Target, a carrier domain-containing protein: MRDRIKDIVFQALKELNAELEINIFDELSENTAIYENLESINLLDLIVEIEDLLQKEFGKYIQIADENSMNVEQTIFKTIASTIDGILEKVS

Starting nanobody, numbered sequentially like the target: QVQLVESGGGLVQVGGSLRLSCVVSGSVTDLPYVGWYRQAPGKRREMVADIRHSGKLNYAGSVKGRFTISRDNAKKTSYLQMNNVKPEDTGVYYCRLLTFGSYWGQGTQVTVSS

Modelled complex:
């Protein structure tokens, strides 16, 4: 389960890199920072891309965005690892 | 604070057309993301179409070429134009705004009949 979510998060970040024509996420590890490297509007696009990929992978819509997503102290999107673990909690 | 109201649903014959509207009200300056989702009886909610902040338009494969999403930021309104509707398009259609949080409308029923 966690490995499937990791692959989705990596794919979403690579697609965001290409869409925005940036290279922030060229080399990915679970320690890679997400929130501090993105404008809030671009984080919204990442979240929706992840939700889209989750629906394709698991056959159901799983909402990832919540009231904490844009809160620097509470967001799951601080790093790739925290994002994976936060999503894993929502799908379990 | 933020409210979304869908309209335009109803009964439509196979091959017909409907236009759904979603008016956003409250403390909102623009629509950075707008989406339309649907849920048929006995099925899970699915994405139909969205407009990303980047301007990218995305459509579910089942509606591509038949549905068109658009928005009017001045009116705080998003639209889903549904053409050549099929029985499988029957369901409750929800609009979504993603900004500080994820906001949903109450849904509008679309029923496709022969």
């Amino acid at each position: 389960m966690r490995d499937r979510i990791k692959d989705i998060v990596f794919q979403a970040l690579k697609e965001l890199n290409a869409e925005l024509e940036i290279n922030i996420f060229d080399e990915l590890s679970e320690n890679t920072a997400i929130y501090e490297n993105l404008e809030s509007i671009n984080l919204l696009d990442l979240i929706v891309e992840i939700e889209d990929l989750l629906q394709k992978e698991f056959g159901k819509y799983i909402q990832i965005a919540d009231e904490n997503s844009m809160n620097v102290e509470q967001t799951i999107f601080k790093t790739i690892a925290s994002t994976i673990d936060g999503i894993l909690e929502k799908v379990s | 604070q933020v409210q979304l109201v869908e309209s335009g649903g109803g009964l439509v014959q196979v091959g017909g057309s409907l236009r759904l509207s979603c008016v956003v009200s409250g403390s909102v300056t623009d629509l950075p993301y707008v989406g339309w989702y649907r849920q048929a009886p006995g099925k899970r909610r699915e994405m139909v179409a969205d407009i990303r902040h980047s301007g990218k338009l995305n459509y579910a494969g089942s509606v591509k070429g038949r549905f068109t999403i658009s928005r009017d930021n001045a009116k705080k309104t998003s639209y889903l134009q549904m053409n050549n509707v099929k029985p499988e398009d029957t369901g409750v259609y929800y609009c979504r705004l993603l900004t500080f949080g994820s906001y949903w409308g109450q849904g509008t029923q679309v029923t496709v009949s022969s």

All structures and effects here are computed predictions, and none has been confirmed by experiment.

## Step 1

Problem: What happens on swapping the binder's aspartate 50 to glutamine and arginine 52 to lysine, both in CDR2?

Solution: The pair is predicted to be neutral. Lys52 preserves arginine's contact with the target's Val48 and salt bridge to Glu49, suggesting that either positive side chain serves here. Gln50 adds a hydrogen bond to target Asp52, to no net advantage. The starting design remains the running best.

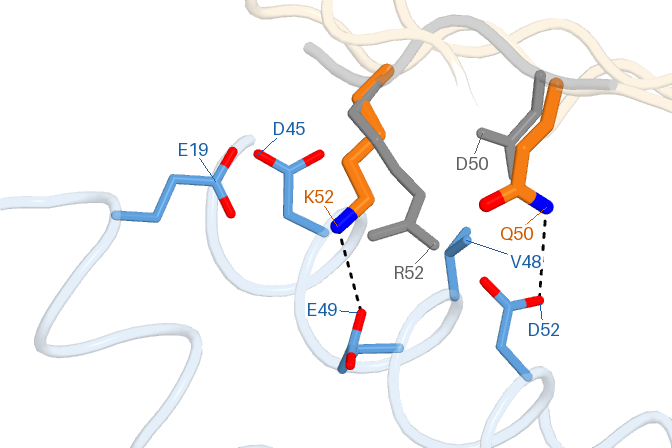
Aspartate 50 to glutamine and arginine 52 to lysine, with old side chains gray, new ones orange, and target residues including Val48, Glu49 and Asp52 blue. In every panel, a dashed line is a polar contact in that particular model; the discussion ignores those that don't recur across predictions.

## Step 2

Problem: In CDR3, how do leucine 98 to glycine and phenylalanine 100 to tyrosine fare?

Solution: They are predicted to be deleterious and are dropped. The originals rest against the target's Leu44 and Met70, respectively, while the variant cannot be placed reliably. Glycine removes a hydrophobic side chain and loosens the backbone, a plausible but unisolated cause.

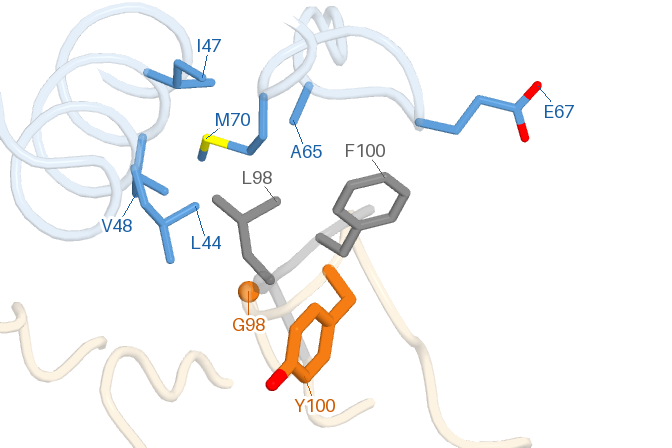
Leucine 98 to glycine and phenylalanine 100 to tyrosine, near target Leu44 and Met70.

## Step 3

Problem: What if phenylalanine 100 to tyrosine comes with serine 102 to leucine, also in CDR3?

Solution: The predicted effect is neutral, and neither is kept. Tyr100 only grazes the target's Met70, while Leu102 leans more fully on Gln63 than serine does. Tyrosine's tolerance here points toward Gly98 as the trouble in step 2.

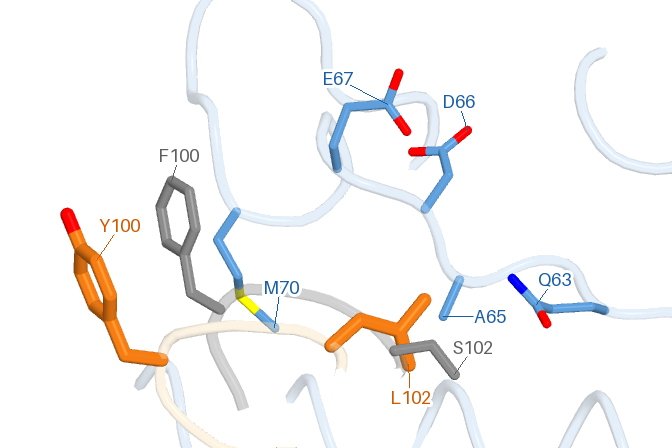
Phenylalanine 100 to tyrosine and serine 102 to leucine, near target Gln63 and Met70.

## Step 4

Problem: What does phenylalanine 100 to glutamate do alone?

Solution: This too is predicted to be neutral, leaving the running best unchanged. Glu100 merely brushes the target's Asp66, Glu67 and Met70, and binder Leu98 gains contact with target Ala65. The aromatic ring appears dispensable.

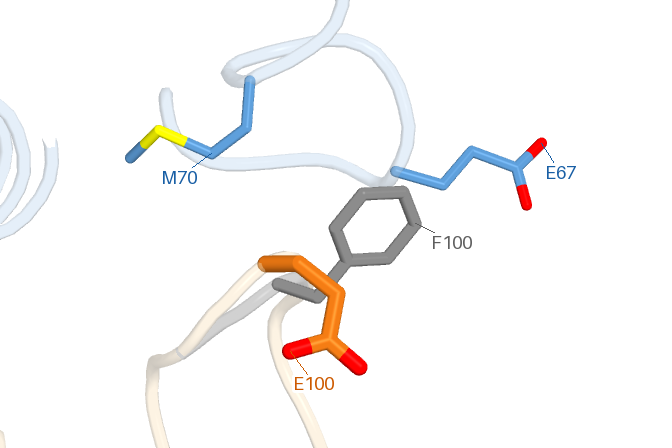
Phenylalanine 100 to glutamate, near target Glu67 and Met70.

## Step 5

Problem: What follows from serine 54 to aspartate in CDR2 with arginine 96 to lysine in CDR3?

Solution: The pair is predicted to be deleterious and is discarded. Ser54 hydrogen-bonds to the target's Glu19 and, through backbone, Asp45; Arg96 forms a salt bridge with Glu51 and a hydrogen bond with Tyr61. No dependable complex emerges after the swaps. Aspartate may repel its acidic neighbors, or lysine may fail to reproduce arginine's bonds.

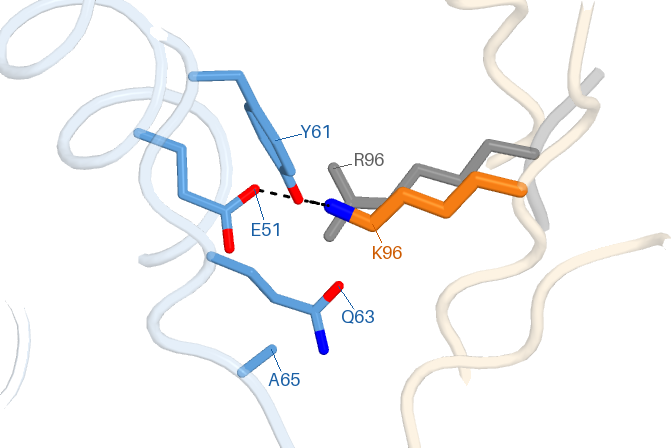
Arginine 96 to lysine, near target Glu51 and Tyr61.

## Step 6

Problem: How does aspartate 50 to histidine work alongside phenylalanine 100 to glutamate?

Solution: Predicted to be beneficial, both enter the running best. His50 sits against the target's Val48, which aspartate hardly reaches, and hydrogen-bonds to Asp52. Binder Arg52 trades its Val48 contact for a salt bridge to target Glu19, and binder Asn58 bonds to Asp52, though binder His53 loses its backbone bond to Asp45. Since Glu100 alone is neutral, His50 or the combination probably explains the gain.

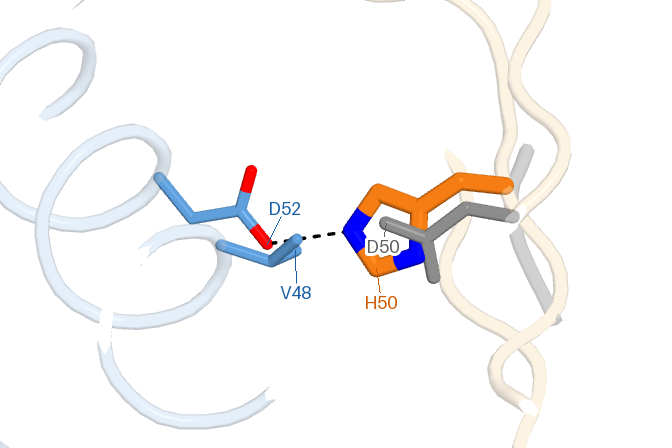
Aspartate 50 to histidine, near target Val48 and Asp52.

## Step 7

Problem: In CDR1, what comes of tyrosine 33 to isoleucine?

Solution: The swap is predicted to be beneficial and is carried forward. Tyrosine contacts the target's Val48, whereas isoleucine reaches both Leu44 and Val48. A compact, branched side chain seems to fit this hydrophobic helix face better.

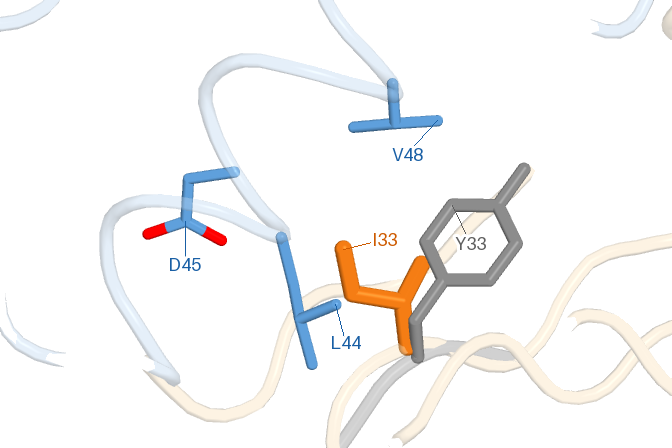
Tyrosine 33 to isoleucine, near target Leu44 and Val48.

## Step 8

Problem: What is the effect of glutamate 100 to aspartate with serine 102 to leucine?

Solution: The prediction is deleterious, so the running best stands. Leu102 settles against the target's Gln63 and Ala65, and Asp100 stays peripheral. Elsewhere, binder Pro32 loses contact with target Leu44, and binder Lys56 with Glu19, perhaps outweighing the local gain.

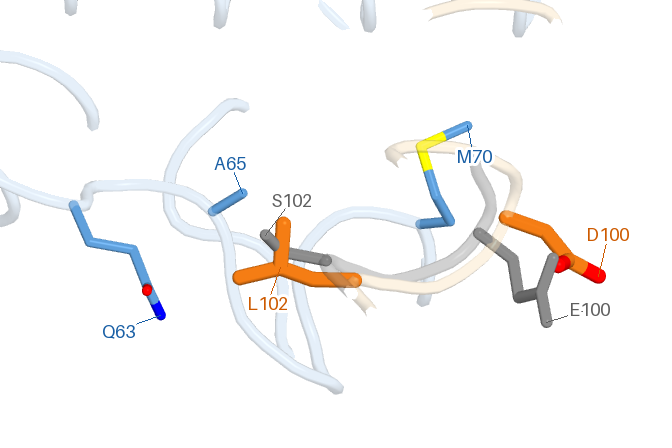
Glutamate 100 to aspartate and serine 102 to leucine, near target Gln63, Ala65 and Met70.

## Step 9

Problem: How do histidine 50 to aspartate and serine 102 to asparagine fare together?

Solution: They are predicted to be beneficial and make a new running best. Asn102's amide hydrogen-bonds to the target's Gln63, which serine only skims. Asp50 gives up histidine's contacts and lies near the like-charged target Asp52. The binder also resettles: Pro32 moves from target Leu44 to Ile41, Ile33 from Val48 to Asp45, and Arg52 regains Val48 but loses its Glu19 bridge. The new bond or the resettling may be responsible; neither swap is isolated.

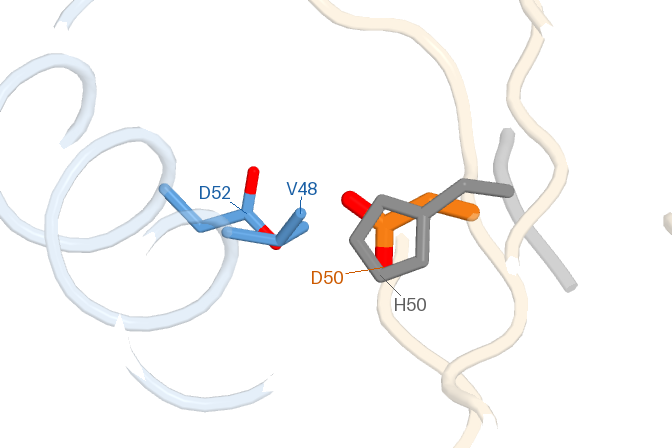
Histidine 50 to aspartate, near target Val48 and Asp52.

## Step 10

Problem: What does arginine 96 to serine do?

Solution: It is predicted to be strongly deleterious and is rejected. Serine is too short and lacks the charge to replace the salt bridge to the target's Glu51, and the variant finds no reliable placement. That bridge looks like an anchor.

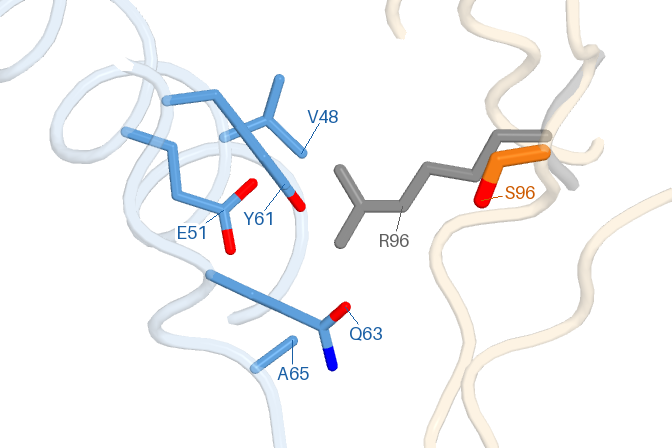
Arginine 96 to serine, overlaid on the earlier design's pose, near target Glu51 and Tyr61.

## Step 11

Problem: What results from isoleucine 33 to tyrosine with leucine 57 to isoleucine in CDR2?

Solution: A strongly deleterious effect is predicted, and both are dropped. Tyr33 touches the target's Val48 instead of Leu44 and Asp45. Binder Pro32 loses target Ile41, although binder His53 gains contacts with Leu44 and Asp45. Neither residue at 57 steadily touches the target, so tyrosine is the likelier cause.

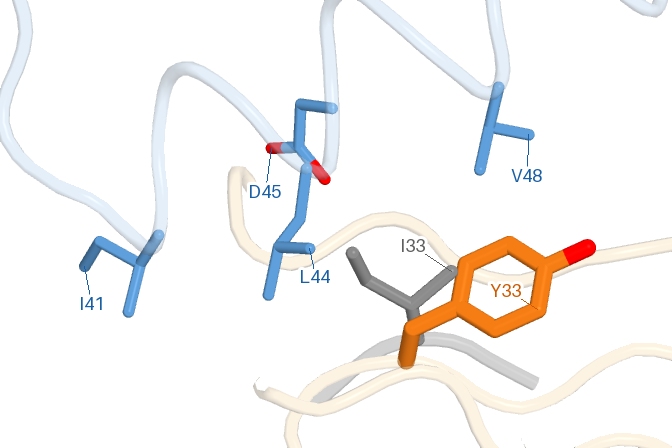
Isoleucine 33 to tyrosine, near target Leu44, Asp45 and Val48.

## Step 12

Problem: How does the binder respond to aspartate 50 to glutamate and glutamate 100 to tyrosine?

Solution: These swaps are predicted to be strongly deleterious, and neither stays. Tyr100 lies against the target's Ser40 and Met70, while Glu50 remains near the negative Asp52. The longer acid might worsen that repulsion, but the contacts do not clearly explain so large a loss.

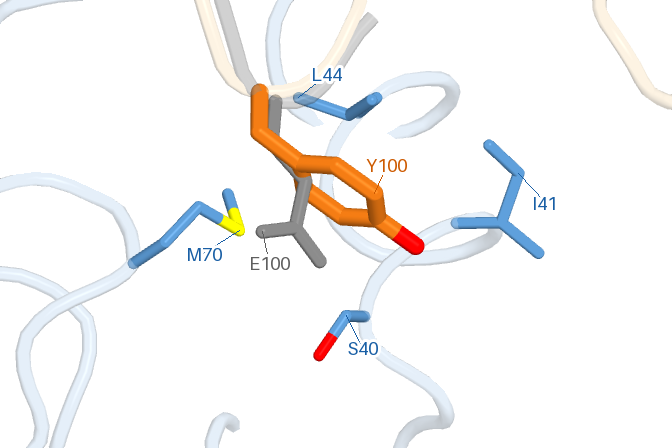
Glutamate 100 to tyrosine, near target Ser40 and Met70.

## Step 13

Problem: What about isoleucine 33 to tyrosine with glutamate 100 to phenylalanine?

Solution: The pair is predicted to be strongly deleterious and is set aside. Tyr33 again exchanges the target's Leu44 and Asp45 for Val48, and Phe100 meets Ser40. Binder Lys56 loses its salt bridges to target Glu15 and Glu49, suggesting that the rings disturb how CDR2 sits.

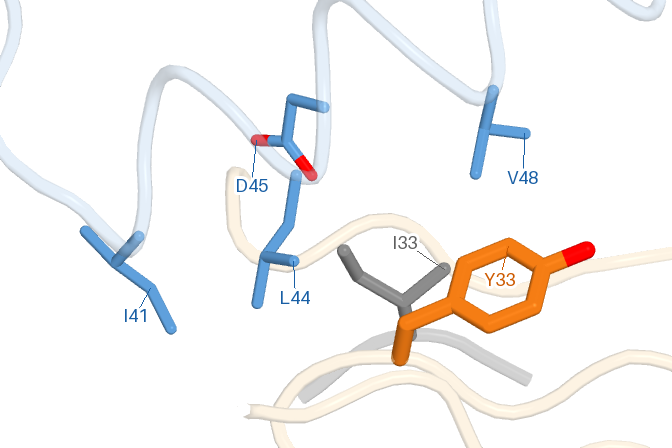
Isoleucine 33 to tyrosine, near target Ile41, Leu44, Asp45 and Val48.

## Step 14

Problem: In CDR2, what does lysine 56 to arginine change?

Solution: The swap is predicted to be neutral, so lysine stays. Lysine bridges the target's Glu15, Glu19 and Glu49; arginine retains Glu15 and Glu49. Positive charge seems to matter more than exact shape in this acidic cluster.

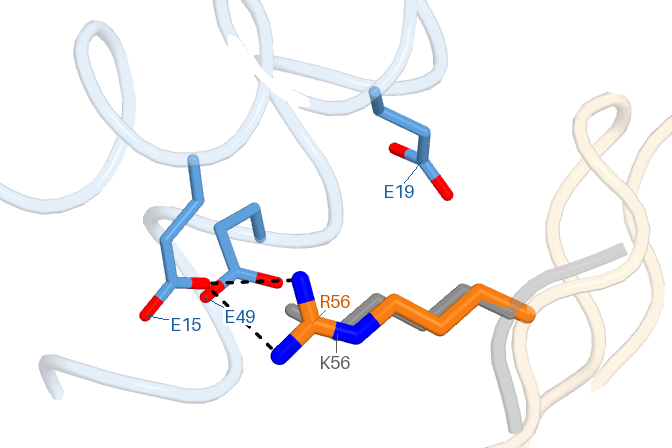
Lysine 56 to arginine, near target Glu15, Glu19 and Glu49.

## Step 15

Problem: What happens with serine 54 to isoleucine and leucine 98 to arginine?

Solution: They are predicted to be strongly deleterious and are not kept. The binder's placement becomes uncertain. Isoleucine lacks serine's hydroxyl for bonding to the target's Glu19, and arginine brings charge to the hydrophobic contact with Leu44. Either could be costly.

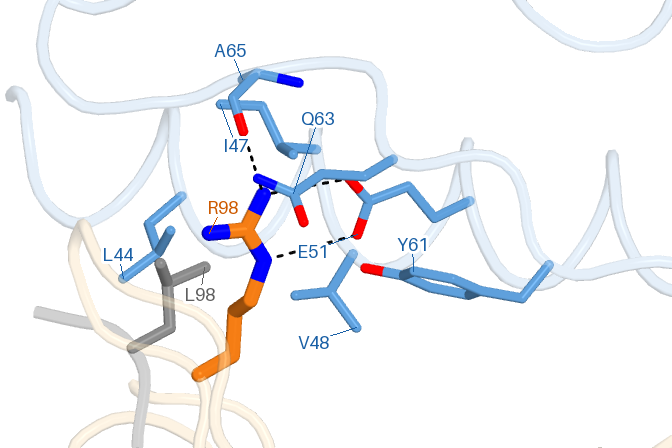
Leucine 98 to arginine, near target Leu44, Ile47 and Val48.

## Step 16

Problem: How do arginine 52 to tyrosine and asparagine 102 to lysine perform?

Solution: The predicted outcome is strongly deleterious, leaving the running best in place. No convincing complex forms. Tyrosine cannot make arginine's salt bridges to the target's Glu49 and Asp52, and lysine may forfeit the bond to Gln63, so the cause remains open.

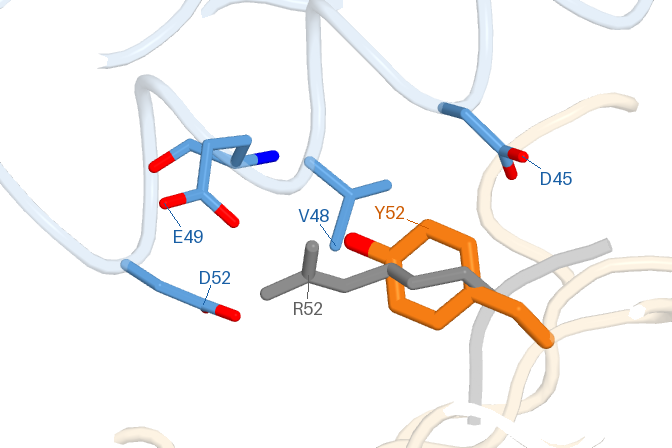
Arginine 52 to tyrosine, overlaid on the earlier design's pose, near target Glu49 and Asp52.

## Step 17

Problem: What if CDR2 takes arginine 52 to histidine and histidine 53 to arginine?

Solution: The exchange is predicted to be strongly deleterious and is dropped. Arg53 preserves the contact with the target's Ile41 and the backbone bond to Asp45. His52 touches Asp45, Val48 and Glu49 but forms no salt bridges, and binder Ser54 loses its backbone bond to Asp45. The charge apparently needs to sit at position 52.

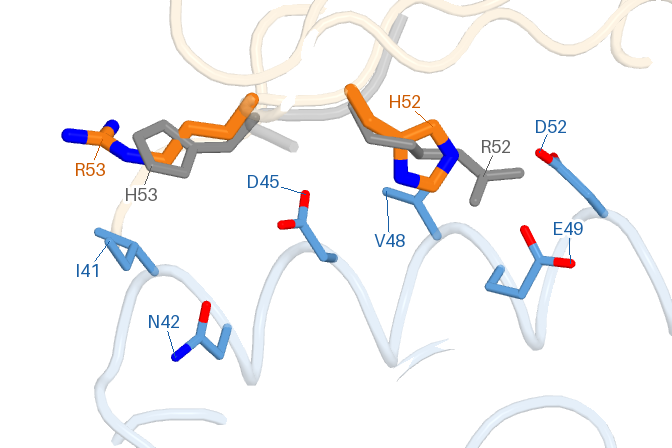
Arginine 52 to histidine and histidine 53 to arginine, near target Ile41, Asp45, Glu49 and Asp52.

## Step 18

Problem: What comes of aspartate 50 to methionine with arginine 96 to asparagine?

Solution: Both are discarded, as the pair is predicted to be strongly deleterious. Met50 rests against the target's Val48 and removes a like-charge pairing, but Asn96 loses the Glu51 bridge, and binder Asn102 its bond to Gln63. Step 10 makes losing Arg96 the likelier cause.

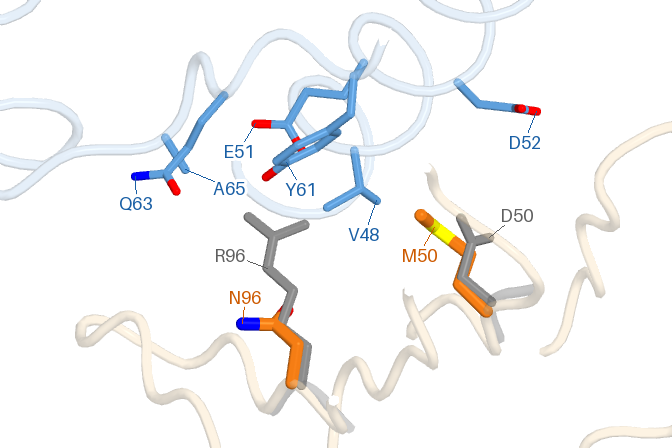
Aspartate 50 to methionine and arginine 96 to asparagine, near target Val48, Glu51 and Asp52.

## What this target wants

The overall best comes from step 9 and carries tyrosine 33 to isoleucine, phenylalanine 100 to glutamate and serine 102 to asparagine. Its interface is confidently modelled, and together the swaps are predicted to be strongly beneficial relative to the start.

Final sequence: QVQLVESGGGLVQVGGSLRLSCVVSGSVTDLPIVGWYRQAPGKRREMVADIRHSGKLNYAGSVKGRFTISRDNAKKTSYLQMNNVKPEDTGVYYCRLLTEGNYWGQGTQVTVSS

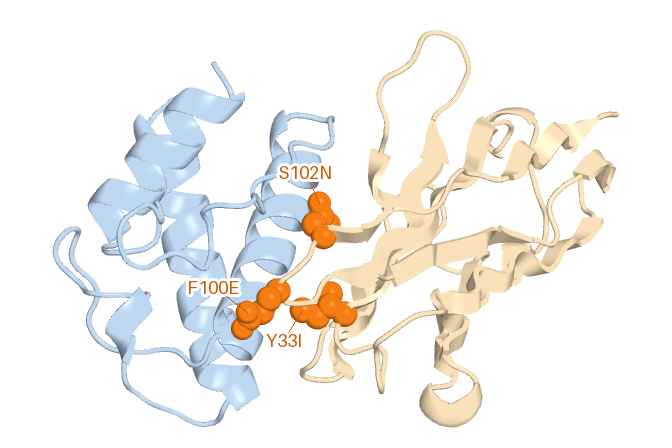
The final complex, with the target pale blue, the binder pale orange and side chains differing from the start as orange spheres.

The predictions favor positive side chains facing the target's acids: binder Arg96 at Glu51, Arg52 at Glu49 and Asp52, and lysine or arginine at 56 beside Glu15 and Glu49. They favor aliphatic Ile33 and Leu98 against target Leu44, and small polar Ser54 at Glu19, though positions 54 and 98 change only in paired swaps. Binder Asn102 supplies a hydrogen bond to Gln63, and the untested framework residues Tyr37 and Trp104 rest against target Tyr61.

Positions 50 and 100 are more permissive but depend on context, and extra contact there is no guarantee of improvement. The predictions argue against tyrosine at 33, removing the positive charge at 52 or 96, and replacing Ser54 or Leu98 with residues of very different chemistry.